Engineer: The target is Tail protein X from Gammaproteobacteria.

Target sequence: MKILFAIDGERWDTLCLRAYGVATPEMVKQLRTHNRELVRLHSFVLPGGAQVLVPEQNIKAQAHTVIELAPWQR

Starting minibinder: GISEKEFKRLLKKAAKNYKGSLKYYWMDNEPLVKAMKSNLSESEKKAAVDFGMSKAGLSTYSANDVDYALSEAIMDLSAEEMAEIDEDIKND

The two are predicted to dock like this:
Amino acid sequence: MKILFAIDGERWDTLCLRAYGVATPEMVKQLRTHNRELVRLHSFVLPGGAQVLVPEQNIKAQAHTVIELAPWQR
Amino acid sequence: GISEKEFKRLLKKAAKNYKGSLKYYWMDNEPLVKAMKSNLSESEKKAAVDFGMSKAGLSTYSANDVDYALSEAIMDLSAEEMAEIDEDIKND
Repeated sequence: MKILFAIDGERWDTLCLRAYGVATPEMVKQLRTHNRELVRLHSFVLPGGAQVLVPEQNIKAQAHTVIELAPWQR
Repeated sequence: GISEKEFKRLLKKAAKNYKGSLKYYWMDNEPLVKAMKSNLSESEKKAAVDFGMSKAGLSTYSANDVDYALSEAIMDLSAEEMAEIDEDIKND
């Protein structure tokens, strides 16, 4: 489990992308699940410096199952 | 509490006139949360919030948890479930 400090105004999906290099709905959900109290306070965007717990992910398996990304994630 | 099926019905009702694509629900669902807060009756909104808090495993919450409850309930939906709702809206 790693720790990542949020950039001010960062969404949960953009933090996910920065943390792992890829973002999927399941990865974002897992991030939020590991940080429930922080999500309860900041459901949409994070304040700068917020301490986010980043669980390890199997990036090779996740990358193979991600077929489509939002336009800004390319 | 309401079922997931009933939650999806409420989301579909709230998003009937939603202009954005529902496939981005997992990236930025604040507009959908706002739609639910704006377009549902108070009793429907309370039911949706109770459902979201139950999914989070919390039985006690305050008015400050409305955004959290609705956001988490939406996040819990799969891409397939969200695609079904999007299609249902188009067919109405």

Analyst: All structures and binding effects here are computed, not measured.

Engineer: The first step mutates the binder with N29Q, E30L and V33Y. E30 and V33 pack against target F44, which N29 only grazes. Where does the variant stand against its parent sequence?

Analyst: Far behind in predicted binding, so it is dropped. All three new side chains pack on F44, and binder Y68 gains a hydrogen bond to target R36. These contacts don't explain the loss.

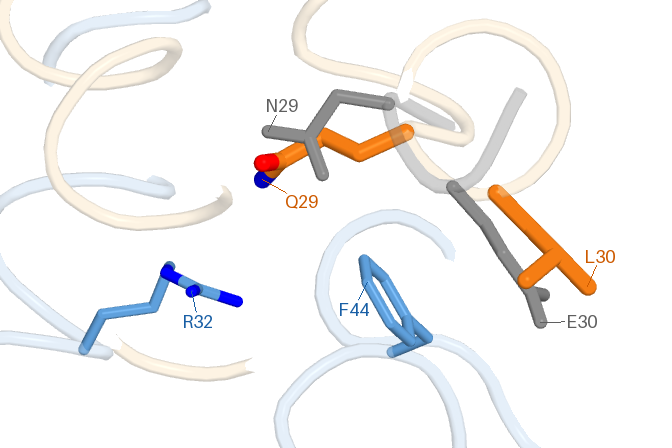
E30L and N29Q near target R32 and F44, with old side chains gray, new ones orange and target residues blue. The close-ups each come from a single predicted structure, whose polar contacts are dashed; the text goes by what most predictions agree on, which may be fewer bonds.

Engineer: Next come Y24W, D28I and D67Y. Y24 has no steady contact, D28 lies against target R11, and D67 against target F44. Is binding unaffected?

Analyst: No, predicted binding drops sharply, and the binder cannot be placed reliably. Losing two carboxylates may hurt against such an arginine-rich site.

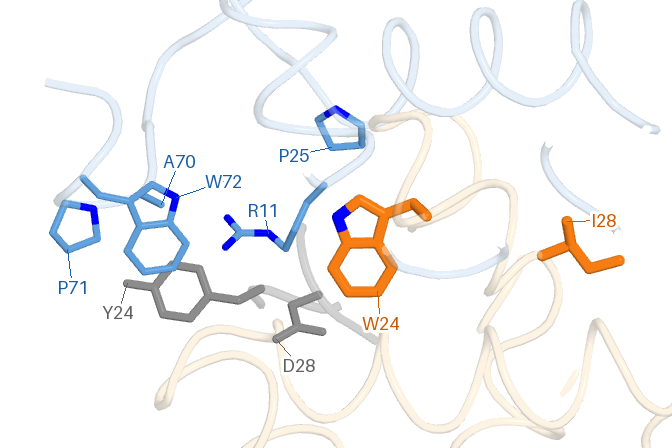
Y24W and D28I, overlaid on the parent's pose, near target R11, P25 and P71.

Engineer: Take E30I, Y68W and E72M. E30 touches target F44. In helix 4, Y68 packs on target V39 and R40 and makes a backbone hydrogen bond with target S43, while E72 forms a salt bridge with target R32. Do these reduce binding?

Analyst: Yes, greatly, by prediction, and the pose is uncertain. Methionine cannot form that salt bridge and tryptophan may crowd its site, but neither is tested alone.

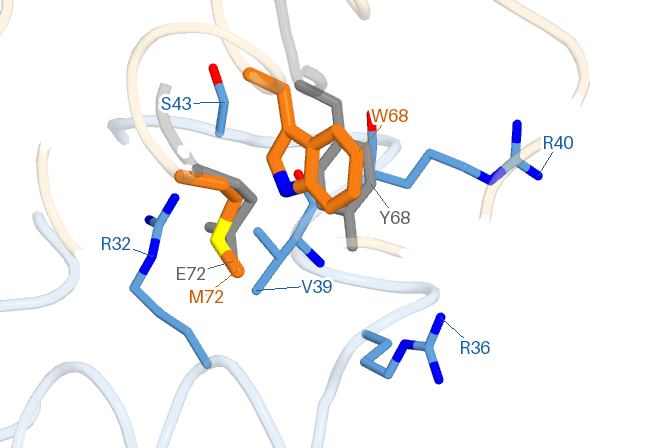
Y68W and E72M near target R32, V39, R40 and S43.

Engineer: What about K55M, T60S and Y68F? K55 has no steady contact, T60 brushes target R40, and Y68 sits on target V39 and R40. How does this compare?

Analyst: About level in predicted binding, so the parent sequence stays. F68 keeps the tyrosine's contacts and adds packing on target R36, while M55 and S60 have no lasting contact. The tyrosine hydroxyl seems dispensable.

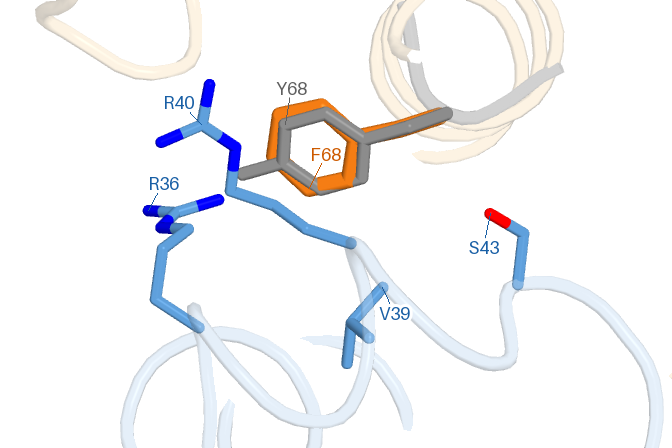
Y68F near target R36, V39, R40 and S43.

Engineer: Then Y24D, E30P and V33S. Y24 has no stable partner, and the other two rest on target F44. Does binding stay the same?

Analyst: No, computed binding falls steeply, with no dependable pose. Proline may distort helix 2, and serine offers little nonpolar surface to a phenyl ring.

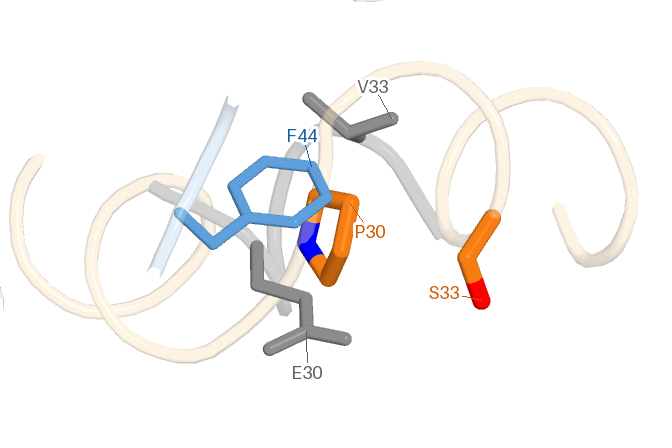
E30P and V33S, overlaid on the parent's pose, near target F44.

Engineer: Now M27K, E30M and D76G. M27 packs on target D13 and has a backbone hydrogen bond with target R11. E30 touches target F44, and D76 forms a salt bridge with target K29. Is binding reduced?

Analyst: Yes, it is predicted to weaken. K27 pairs with D13 but brings positive charge close to R11, and G76 loses the bridge. M30 stays on F44, while binder V33 and D67 leave it and D28 moves there from R11. The new ion pair apparently fails to compensate.

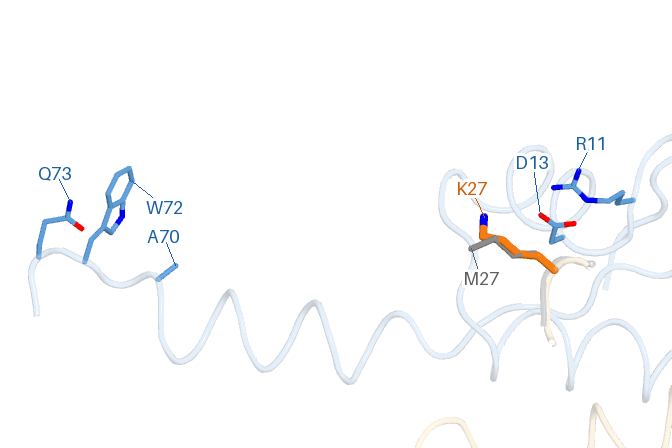
M27K near target R11, D13 and W72.

Engineer: Consider E30R, L58V and E72N. E30 packs on target F44, L58 on target R40, and E72 pairs with target R32. Where does this land?

Analyst: Roughly even with the parent sequence in the predictions, and it is not adopted. R30 still packs on F44, joined by binder S71, and V58 only skims R40. N72 hydrogen-bonds to R32, so a neutral polar partner may suffice there.

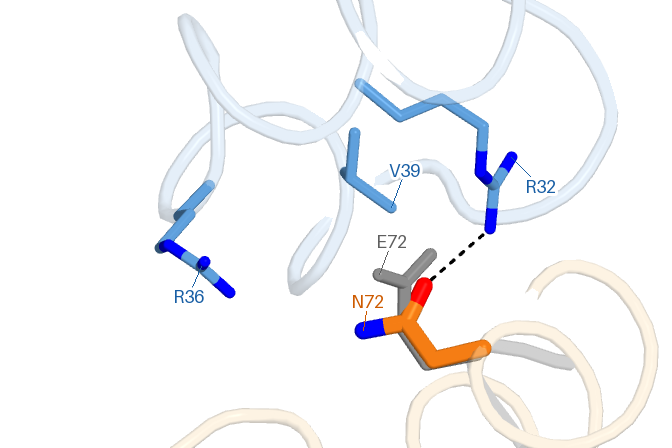
E72N near target R32, R36 and V39.

Engineer: The next step is D28N, N29D and S43K. D28 lies on target R11, N29 grazes target F44, and the binder's S43 has no steady contact. Is binding unchanged?

Analyst: No, predicted binding rises, and this becomes the parent sequence. N28 keeps R11, D29 packs on F44, and K43 stays off the interface. Binder L77 gains a backbone hydrogen bond with target K29, while Y68 loses its bond to target S43. Better seating against F44 may help, but no mutation can be credited individually.

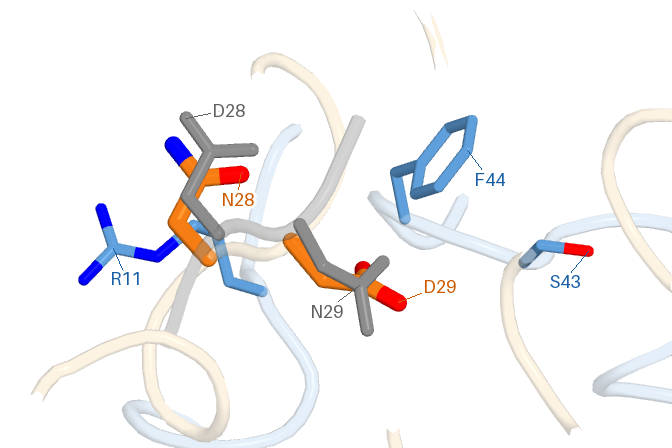
D28N and N29D near target R11, S43 and F44.

Engineer: From that parent, try N28T, Y68N and L77V. N28 touches target R11, Y68 covers target V39 and R40, and L77 has the backbone bond with target K29. Does binding weaken?

Analyst: Yes, severely in the model, which finds no trustworthy arrangement. Asparagine probably cannot replace a ring lying across valine and the nonpolar stem of arginine.

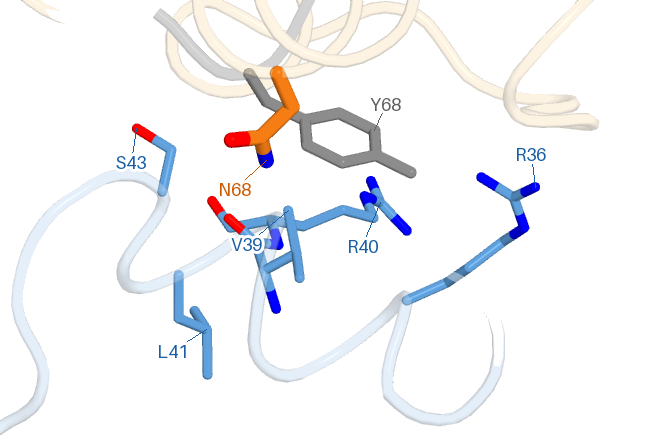
Y68N near target R36, V39 and R40.

Engineer: How does L58A, D65F and M75V compare? L58 now just brushes target R40, D65 forms a salt bridge with R40, and M75 packs on target R32.

Analyst: It is predicted to trail badly, with its placement unresolved. Phenylalanine cannot balance R40's charge, and valine is shorter than methionine and less suited to a helix. Either could contribute.

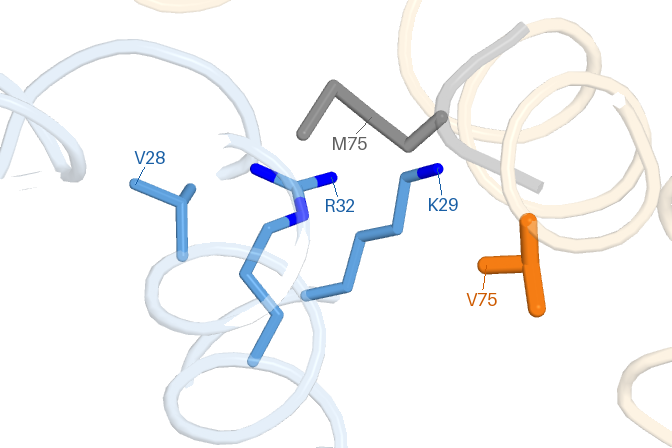
M75V, overlaid on the parent's pose, near target V28, K29 and R32.

Engineer: Next are D65E, Y68W and L77Q. D65 pairs with target R40, Y68 packs on target V39 and R40, and L77 bonds to target K29. Does binding hold?

Analyst: No, a large drop is expected. E65 keeps the bridge and W68 the packing, but Q77 loses K29. Both variants with W68 fare poorly, so it may be too bulky, though the contacts don't show that.

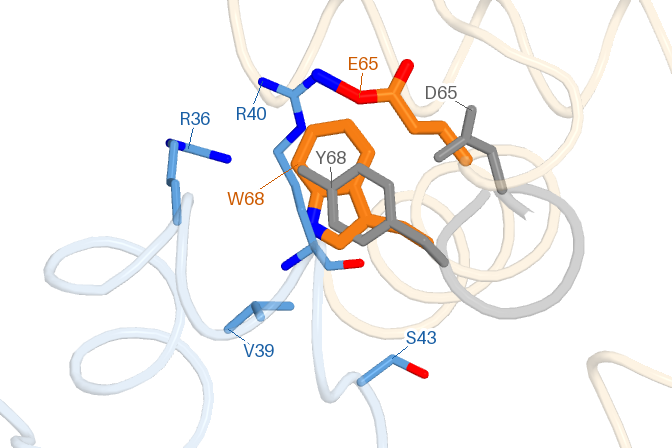
Y68W and D65E near target R36, V39 and R40.

Engineer: Take Y24I, W26L and E30W. In this parent, Y24 packs on target V66, A70 and P71. W26, in the same loop, spans target D13, A23, T24, P25 and V28, and E30 touches target F44. Do these reduce binding?

Analyst: Yes, heavily, as modelled, and the binder shifts. I24 loses contact, L26 keeps only P25, and W30 stays on F44. Binder M27 gives up target R11 and moves onto the patch W26 covered. Leucine is probably too small to replace the broad indole ring.

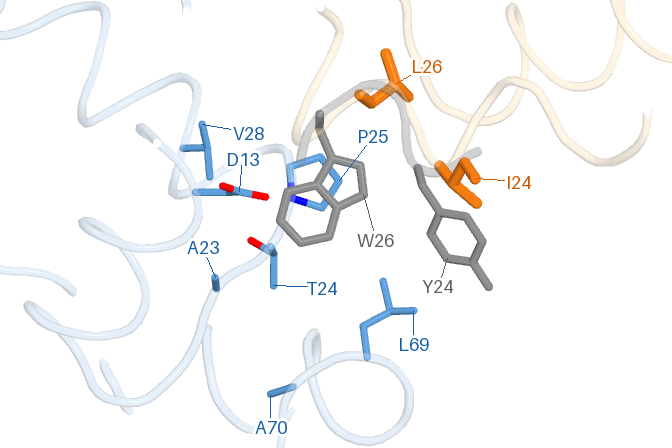
W26L and Y24I near target D13, A23, P25, V28 and A70.

Engineer: And Y24I with M27F and L77M? Y24 lies on target V66, A70 and P71. M27 bonds to target R11 and packs on target D13 and A70, and L77 bonds to target K29. Where does that stand?

Analyst: Far below the parent sequence in computed binding. I24 packs on A70 and forms a backbone hydrogen bond with it, but M77 loses K29. F27 loses R11 and packs on D13, T24 and P25, while binder W26 comes off D13, A23 and T24. The new ring may be displacing the tryptophan.

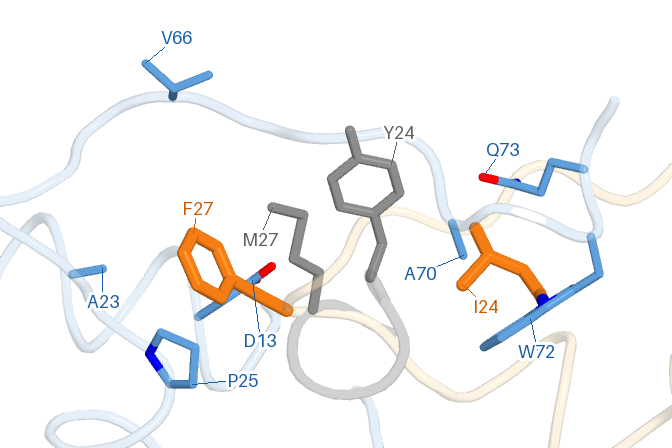
M27F and Y24I near target D13, A23, P25 and A70.

Engineer: Now W26P, M27E and K43S. W26 covers the target patch from D13 to V28, M27 holds target R11, D13 and A70, and K43 has no steady contact. Is binding unaffected?

Analyst: No, it is predicted to fall a long way, and the pose moves. P26 touches only D13, E27 only target P25, and binder S43 still has no partner. Binder N28 leaves R11, and M75 leaves target R32. The loop likely needs its nonpolar bulk to stay seated.

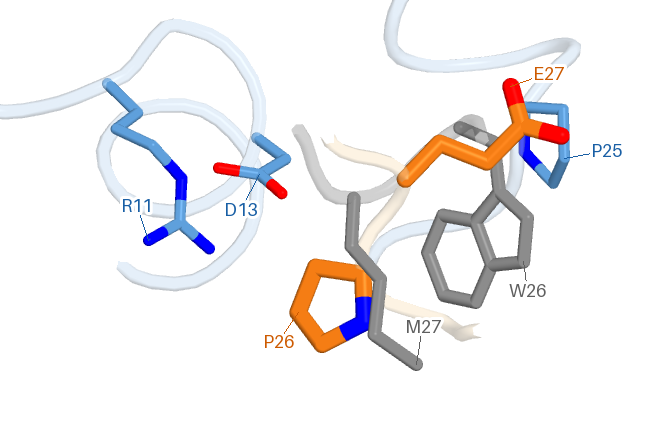
W26P and M27E, with the old binder overlaid on the new pose, near target R11, D13 and P25.

Engineer: Consider Y24F, W26N and A79L. Y24 rests on target V66, A70 and P71, W26 on the patch around target P25, and A79 grazes P25. Is binding weaker?

Analyst: Yes, much weaker by prediction. F24 packs on target A70, P71 and W72, and L79 on P25, but N26 keeps only P25. Binder M27 again leaves target R11 for the vacated patch. Every replacement of W26 accompanies a large loss, suggesting that it anchors the loop.

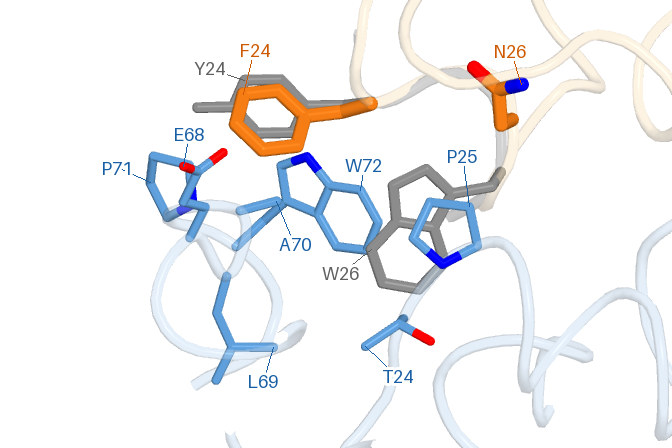
Y24F and W26N near target T24, P25, A70 and W72.

Engineer: Then S59E, D76F and A83V. S59 and A83 have no steady contact, and D76 now hardly reaches target K29. How does the variant compare?

Analyst: It comes out ahead in predicted binding and becomes the parent sequence. E59 and V83 remain off the target, and F76 only skims K29. Elsewhere, binder Y25 gains packing on K29, W26 reaches target A70, and A56 makes a backbone hydrogen bond with target R36. The benefit seems indirect, and the mutated residues' own contacts don't explain it.

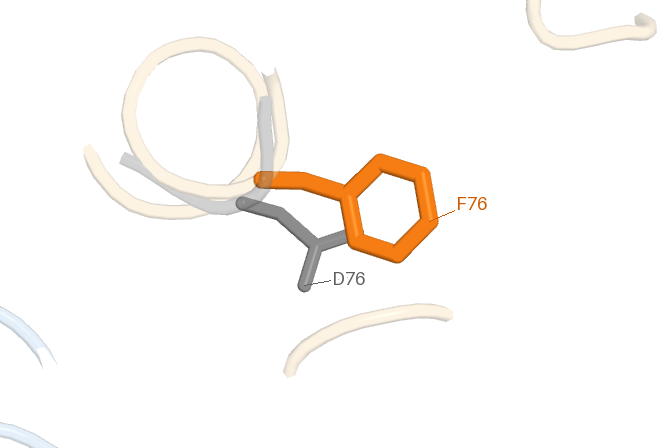
D76F, with no target residue close enough to be drawn.

Engineer: On that background come Y25D, V33Y and D67V. Y25 packs on and hydrogen-bonds to target K29, while V33 and D67 touch target F44. Is binding left as it is?

Analyst: No, the predicted loss is large, and no reliable pose emerges. Aspartate could attract the lysine but lacks a ring to lie along it. Y33 again appears in a poor variant and may crowd F44.

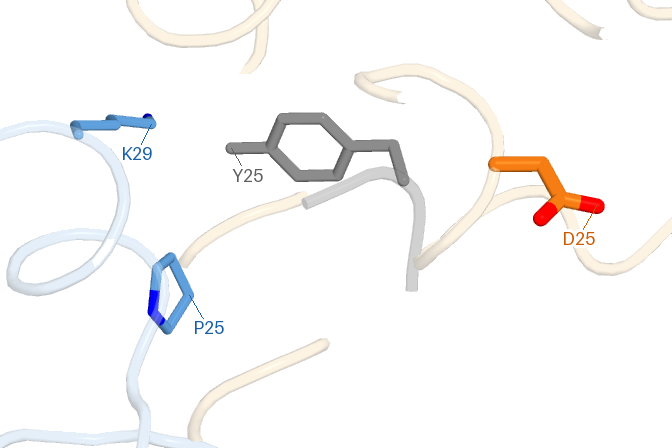
Y25D, overlaid on the parent's pose, near target P25 and K29.

Engineer: Next, D67T, M75E and L77F. D67 touches target F44, M75 packs on target R32, and both M75 and L77 make backbone hydrogen bonds with target K29. Do these reduce binding?

Analyst: Yes, drastically, according to the predictions. T67 keeps F44, but E75 scarcely reaches K29 or R32, and F77 loses contact. Binder Y25 also leaves K29, and Y24 leaves target P71. Complementary charge apparently does not replace methionine's packing, though the mutations are not separated.

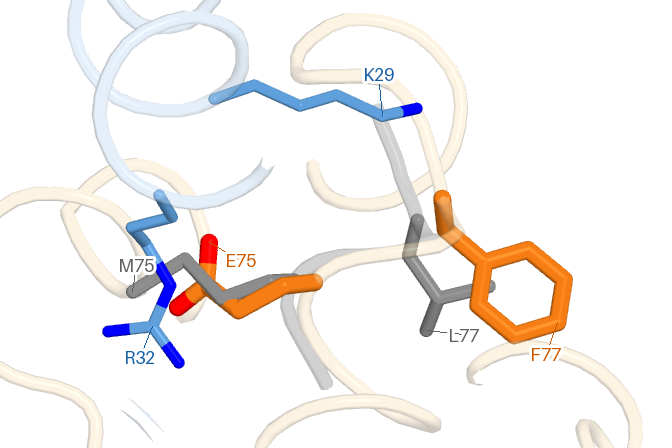
M75E and L77F near target K29 and R32.

Engineer: Which design is best overall?

Analyst: The one carrying D28N, N29D, S43K, S59E, D76F and A83V. It is predicted to bind better than the start, with a confidently modelled interface.

Final sequence: GISEKEFKRLLKKAAKNYKGSLKYYWMNDEPLVKAMKSNLSEKEKKAAVDFGMSKAGLETYSANDVDYALSEAIMFLSAEEMVEIDEDIKND

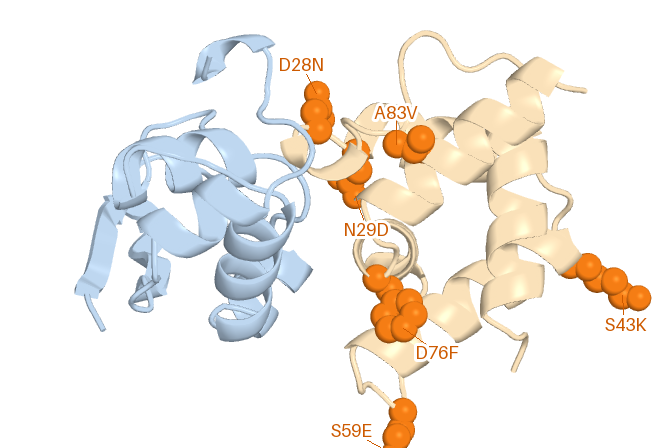
The final complex, with the target pale blue, the binder pale orange and side chains that differ from the start as orange spheres.

Engineer: What does this target want from a binder?

Analyst: The predictions favor a loop with aromatic Y24 on target P71, Y25 along target K29, W26 across the patch around target P25, and flexible M27 on target D13, with a backbone bond to R11. Binder D29, E30, V33 and D67 surround target F44, where position 30 can also take arginine.

Along helix 4, they favor an acid at 65 for target R40, tyrosine or phenylalanine at 68 over target V39 and R40, a polar partner at 72 for target R32, and methionine at 75. Just beyond, L77 keeps a backbone bond with target K29.

They disfavor shrinking W26, charge or a ring at 27, tyrosine at 33, tryptophan or asparagine at 68, and replacing Y24, M75 or L77. Since every step combines mutations, each preference remains an inference.